# Mutational analysis of a nanobody against a cupredoxin domain-containing protein

The target is a cupredoxin domain-containing protein from Caldilineaceae.

Target sequence: MMRALWCVAALALLLTGCSDSPGALTVAMKDMHFRQGEVHVRAGQQVTLRVVNEDGYAHAFDIDAFAIHRPLVAHETAEIIFTPEAAGQYTFYCGSPGHVAAGMTGLLIVEE

Starting nanobody, numbered sequentially along the chain: EVQLVESGGGLVQAGGSLRLSCVASGITISDDPMAWYRQPPGNERDWVATIVRERTYYADSVKGRFTVSRDNAKNTLYLQMNSLEPEDTATYYCWDEFNAIWGQGTLVTVSS

Modelled complex:
């Protein structure tokens, strides 16, 4: 009986380490736009965003709903990790002055 | 020396027009994302308009009245301001976002 519990515990530890880290999603910024207008994720799953500033000047990646405010210098790549709990649609944007008006917005779509 | 120099401000009556110029020296501004900002007396600096290559974007308060443009041969950014209102009274600043350089500003006063 003790052997069976040991095997289950070992498998659970390995699976837990692998299943909690879904693959990275890329969001790129170029020419005052996000290349991705929509990003789809699942509620309750950890999200890794690979945010890429392809411009030679500064941008930012902001989602107010998740308190994400990440400035990026020219050509920077950043990783942003968070777990959205509630399904819904949330705006992401570049918070640099005037960039929202220039069209630097997108939608994070959190599915059930 | 690298600088942006605004000119063309002055006193104008409501309903009138002014054209602001921003001449760059020590840098070439073609294709740079460039913007106009304004600071009303006793207030913070507000975004007015942006140009990215040939695309233009405007704050809601100035849409249809103001036009941003540039002349690459003269290394100059322009702001054409029509149908001016007293609320447009401000110091107007040119901004080169690529080089992160502000101009010194030009005062526009709109009287009723």
């Amino acid at each position: 009986m003790m052997r069976a519990l040991w095997c289950v515990a070992a498998l659970a530890l390995l699976l837990t380490g692998c299943s909690d880290s879904p693959g990275a999603l890329t969001v790129a910024m170029k020419d005052m736009h996000f290349r991705q207008g929509e990003v789809h994720v699942r509620a309750g799953q950890q999200v890794t965003l690979r945010v890429v500033n392809e411009d030679g000047y500064a941008h930012a990646f902001d989602i107010d709903a998740f308190a994400i405010h990440r400035p990026l210098v020219a050509h920077e790549t950043a990783e942003i990790i968070f777990t959205p709990e509630a399904a819904g649609q949330y705006t992401f944007y570049c918070g640099s002055p005037g960039h929202v008006a220039a069209g630097m917005t997108g939608l994070l779509i959190v599915e059930e | 020396e690298v600088q942006l120099v605004e000119s063309g401000g002055g006193l104008v009556q409501a309903g009138g027009s002014l054209r602001l110029s921003c001449v760059a020296s020590g840098i070439t501004i073609s294709d740079d994302p460039m913007a106009w900002y304004r600071q009303p007396p006793g207030n913070e600096r507000d975004w007015v308009a942006t140009i990215v290559r040939e695309r233009t974007y405007y704050a809601d308060s100035v849409k249809g009245r103001f036009t941003v443009s540039r002349d690459n041969a003269k290394n100059t950014l322009y702001l054409q301001m029509n149908s001016l209102e007293p609320e447009d009274t401000a110091t107007y600043y040119c901004w080169d976002e690529f080089n992160a350089i502000w101009g010194q500003g030009t005062l526009v006063t709109v009287s009723s």

All structures and binding effects described here are computed predictions, not experimental measurements.

## 1. Y to L at position 57

Binder Y57, in CDR2, rests against the target's helical residues A101 and A102. Mutating it to L is a predicted loss for binding, so the starting design remains the incumbent. The variant has no reliably modelled complex; a branched side chain may fit this helix less well than a flat ring.

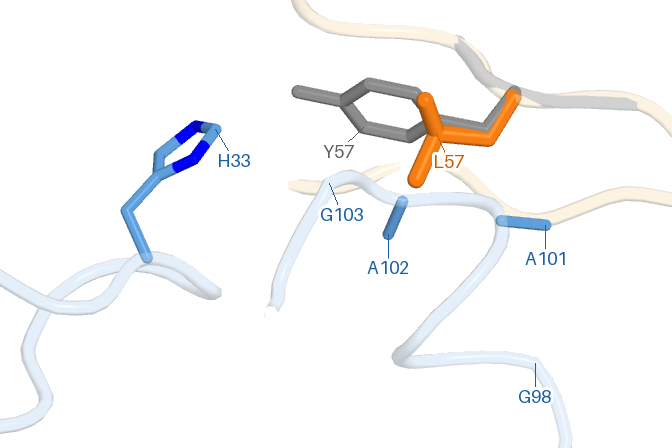
Y to L at position 57, overlaid on the earlier pose, with the old side chain gray, the new one orange and target residues, including A101 and A102, blue. Each close-up shows one of several predicted models, with close polar atoms joined by dashes; the discussion ignores those that don't recur across predictions.

## 2. F to D at position 98

Binder F98, in CDR3, contacts target loop residue G56. Following mutation to D, the target is expected to be bound worse than by the incumbent. The binder's placement becomes uncertain, and either the shorter reach or the negative charge could be responsible.

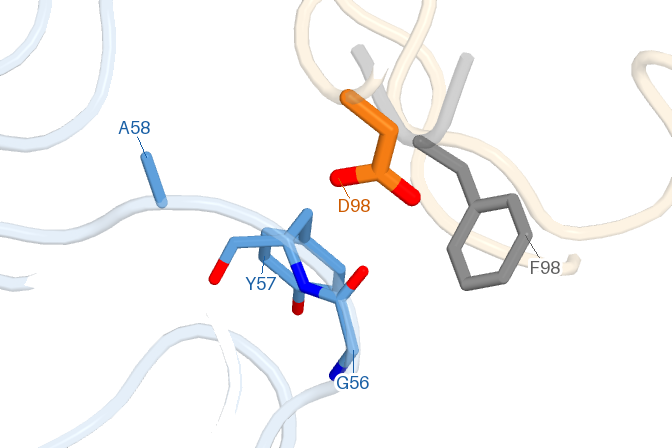
F to D at position 98, with target G56, Y57 and A58.

## 3. E to S at position 97

Binder E97, in CDR3, lies against target Y57 and H99 and hydrogen-bonds to the latter. Relative to the incumbent, S seems to disfavor complex formation in the model. No dependable pose emerges, and serine is probably too short to reach the histidine.

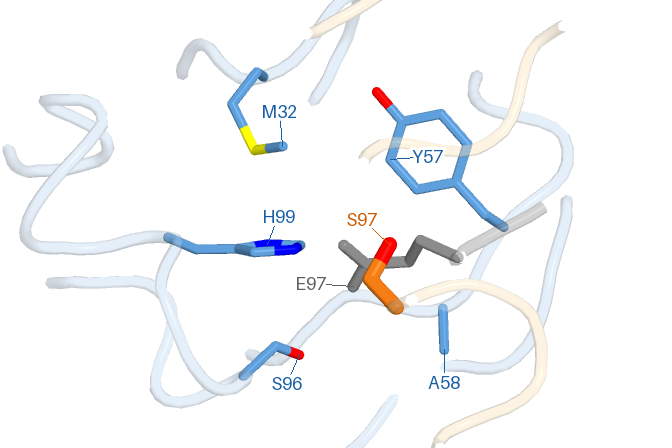
E to S at position 97, with target Y57 and H99.

## 4. E to D at position 97

This mutation keeps the carboxylate that bonds to target H99 but shortens the side chain by one methylene. Predicted binding goes down. The complex is no longer well defined, suggesting that charge without glutamate's reach is insufficient.

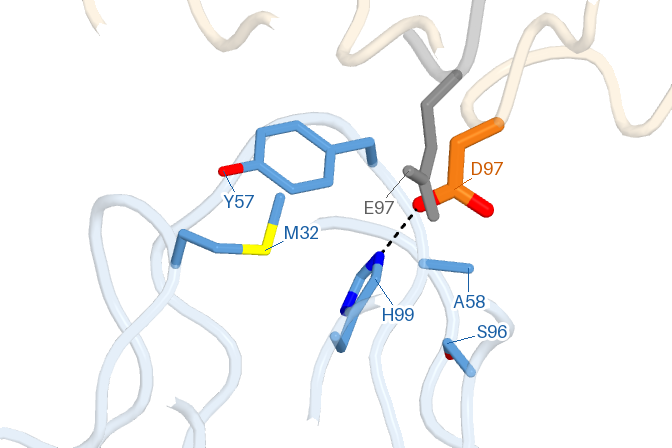
E to D at position 97, with target Y57 and H99.

## 5. V to L at position 52

Binder V52, in CDR2, contacts target loop residue M32. Should L be adopted, the target is predicted to be held about equally tightly, and the incumbent stays. Leucine keeps the contact, so the methionine apparently accepts either aliphatic partner.

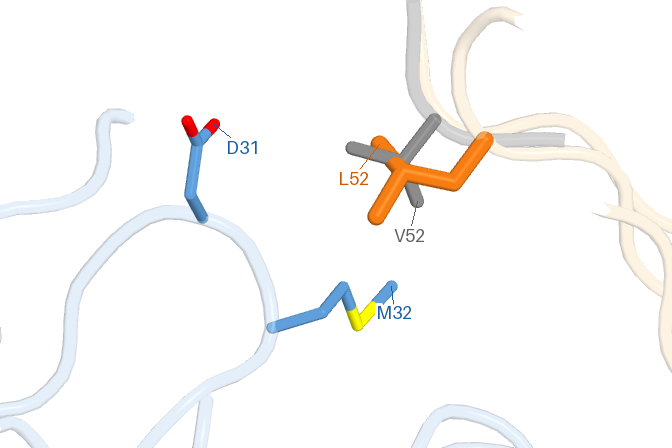
V to L at position 52, with target D31 and M32.

## 6. E to R at position 97

A longer, positive side chain replaces the glutamate beside target Y57 and H99. The mutation is a computed loss for binding. No trustworthy pose results, plausibly because arginine's side chain cannot take over as a hydrogen-bond acceptor.

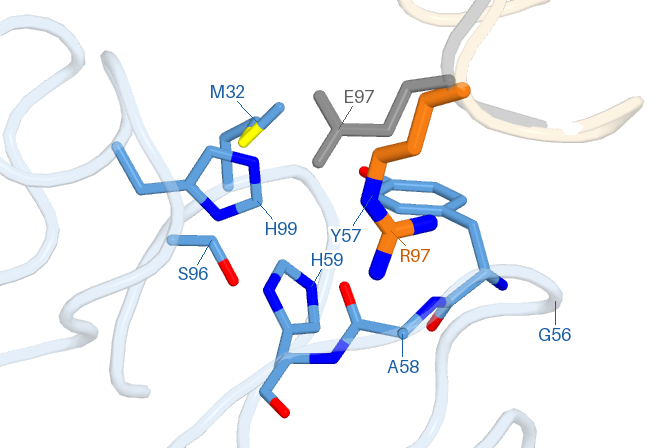
E to R at position 97, overlaid on the earlier pose, with target Y57 and H99.

## 7. F to R at position 98

Arginine replaces the ring that lies against target G56. After this mutation, the target is expected to be bound better than by the incumbent, and binder R98 is carried forward. It only grazes target G56 and Y57, so contacts do not explain the gain, though a long polar side chain may suit this spot.

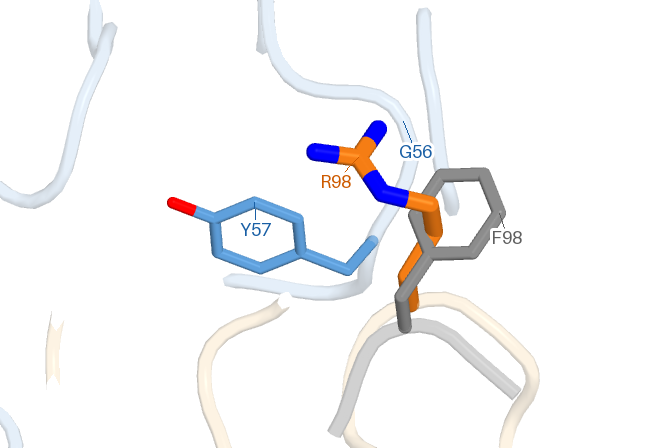
F to R at position 98, with target G56 and Y57.

## 8. Y to L at position 57, with binder R98

In the new incumbent, binder Y57 contacts target A102. Relative to that design, L is predicted to disfavor complex formation strongly. The binder again cannot be placed reliably, consistent with a poor fit for leucine in both backgrounds.

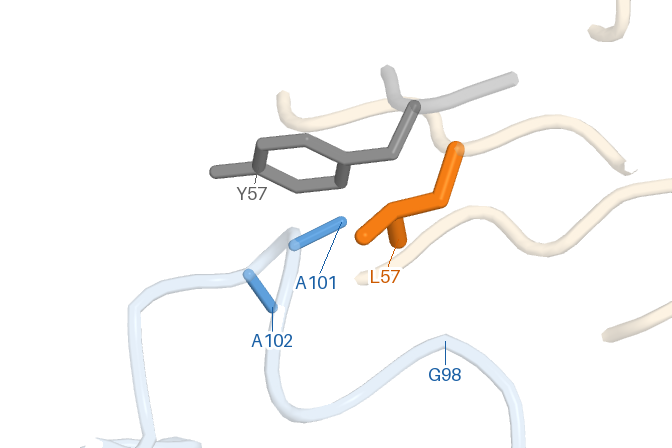
Y to L at position 57, with target G98, A101 and A102.

## 9. Y to K at position 57

A flexible, charged side chain replaces the ring next to target A102. Predicted binding drops sharply. There is no convincing pose, and the target's nonpolar alanines probably offer little to compensate for desolvating a charge.

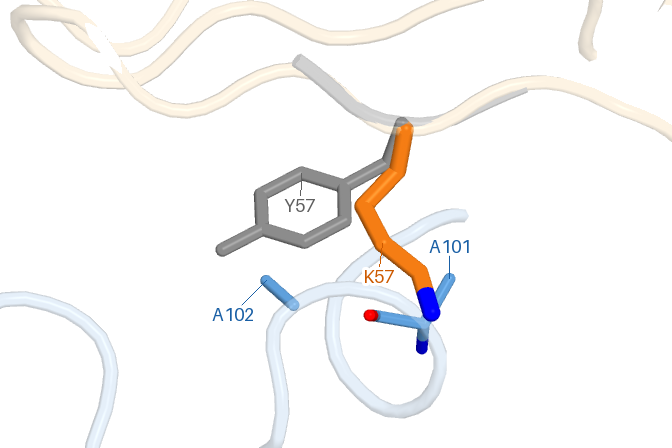
Y to K at position 57, overlaid on the earlier pose, with target A101 and A102.

## 10. A to E at position 100

Binder A100, in CDR3, makes no persistent contact with the target. With E adopted, the target is predicted to be held more tightly, and this design becomes the incumbent. E100 also lacks a stable contact, but binder R98 gains a hydrogen bond to the backbone of target G56. The effect may be indirect, through the conformation of CDR3.

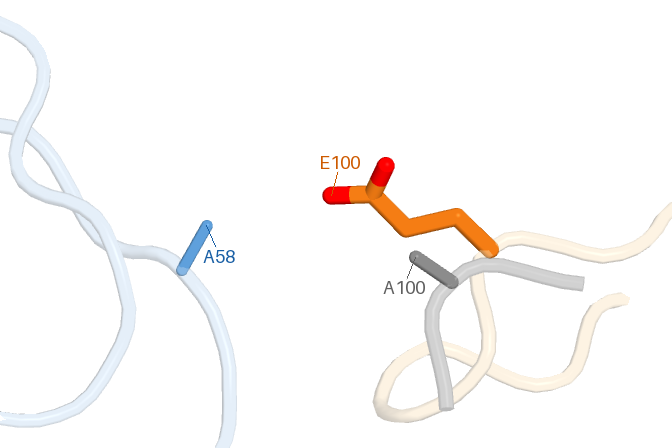
A to E at position 100, with target A58.

## 11. R to F at position 53

Binder R53, in CDR2, forms a salt bridge with target D31. Mutation to F is a modelled loss for binding. The ring merely brushes D31, while binder R55 loses its own salt bridge to that residue and binder R98 loses its bond to target G56. A bulky nonpolar group beside the aspartate may unsettle these polar contacts.

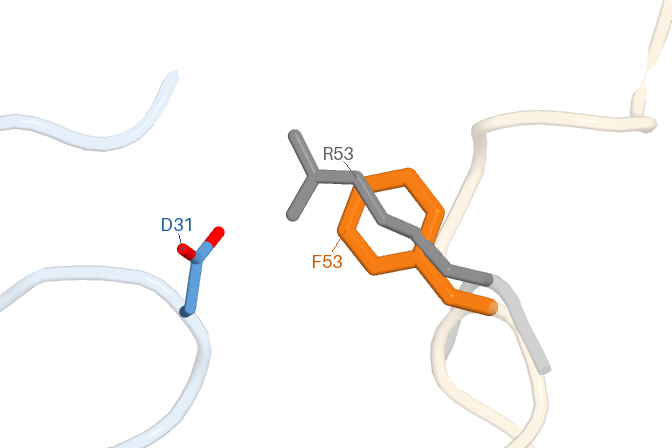
R to F at position 53, with target D31.

## 12. Y to A at position 57

The side chain contacting target A102 is cut back to a methyl group. Following this mutation, the target is expected to be bound far better than by the incumbent, and binder A57 is carried forward.

The alanine meets both target A101 and A102. Binder P33 and T50 gain contacts with target M32, and binder R55 with target H33, although R55's salt bridge and R98's hydrogen bond are lost. A very small side chain probably lets the surfaces settle closer, whereas L and K give up the ring while remaining bulky.

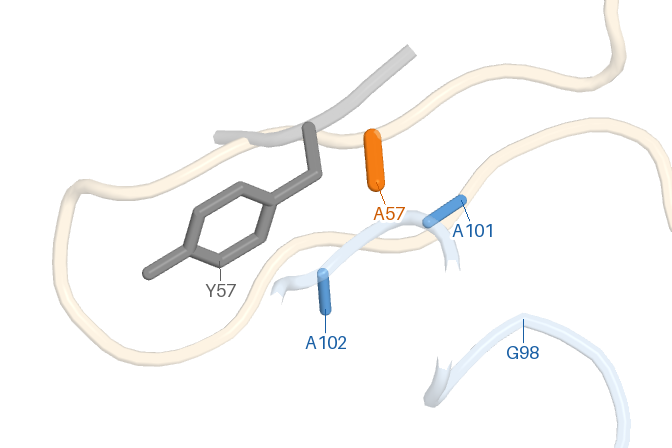
Y to A at position 57, with target G98, A101 and A102.

## 13. E to I at position 97

Binder E97 still contacts target Y57 and hydrogen-bonds to target H99. Compared with the incumbent, I seems to disfavor the modelled complex strongly. It keeps the tyrosine contact but loses the hydrogen bond, and binder W47, T50 and A57 lose contact with target P97, M32 and A101, respectively. That bond likely helps to position the wider interface.

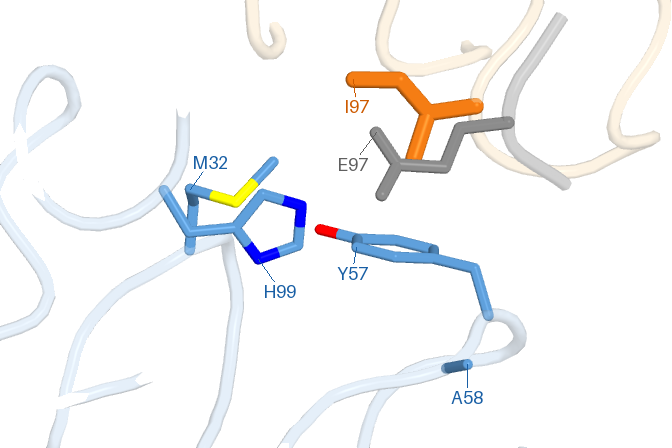
E to I at position 97, with target M32, Y57 and H99.

## 14. R to N at position 53

Binder R53 lies against target D31 and forms a salt bridge with it, but is also near the positive target K30. With N, predicted binding stays about level, and the incumbent is retained. Asparagine hardly reaches D31; relief of charge repulsion may offset the lost bridge.

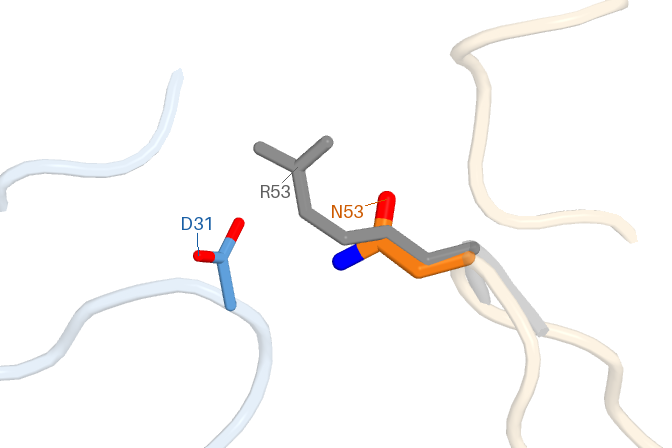
R to N at position 53, with target D31.

## 15. P to Y at position 33

Binder P33, in CDR1, nestles against target M32 and Y57. Should Y be adopted, the target is predicted to be held far more weakly. No reliable complex is obtained, perhaps because the large ring crowds the site or the loop needs proline's rigidity.

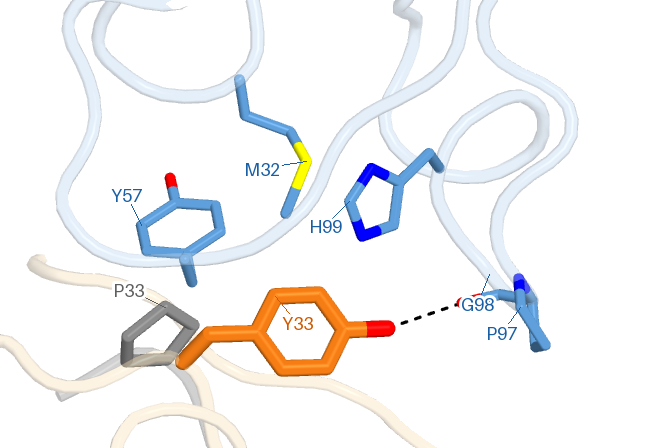
P to Y at position 33, with target M32, Y57 and H99.

## 16. R to G at position 53

This mutation removes the side chain that pairs with target D31 near target K30. It is roughly binding-neutral in the prediction, so the incumbent stands. Glycine makes no lasting target contact, which again suggests that arginine's net contribution is small in this background.

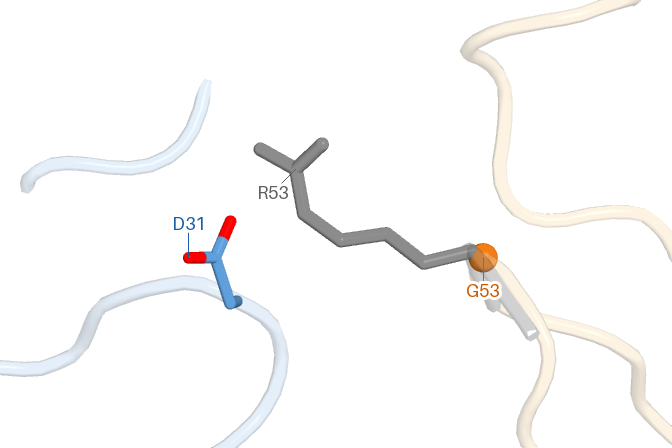
R to G at position 53, with target D31.

## Final design and target preferences

Design 12 is the best overall, with far better predicted binding than the start. It combines F to R at position 98, A to E at position 100 and Y to A at position 57.

Final sequence: EVQLVESGGGLVQAGGSLRLSCVASGITISDDPMAWYRQPPGNERDWVATIVRERTAYADSVKGRFTVSRDNAKNTLYLQMNSLEPEDTATYYCWDERNEIWGQGTLVTVSS

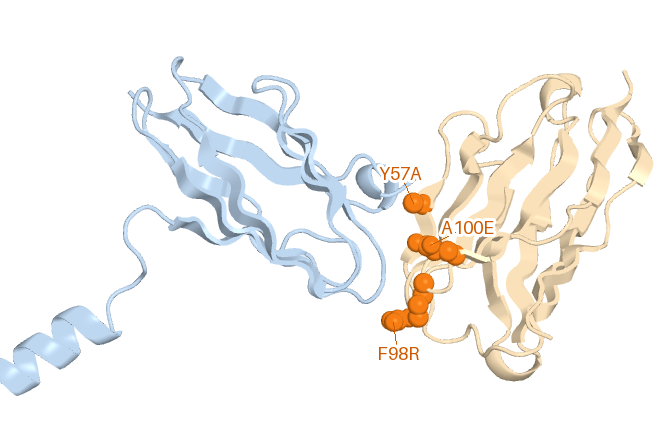
The final complex, with the target pale blue, the binder pale orange and the side chains that differ from the start as orange spheres.

The predictions favor a close fit anchored by a well-placed hydrogen bond: glutamate at binder position 97 reaching target H99, alanine at 57 against target A101 and A102, and proline at 33 against target M32 and Y57. Either V or L at binder position 52 serves target M32. Other modelled contacts remain untested by mutation: binder T50 meets target M32, framework Y37 and W47 meet target P97, and binder R55 hydrogen-bonds to target H33 and the backbones of target D31 and A102.

At the binder's periphery, the predictions prefer R at 98 and E at 100, although neither makes a firm contact in the final complex, and they accept R, N or G at 53. They argue against S, D, R or I at 97, L or K at 57, Y at 33, F at 53 and D at 98.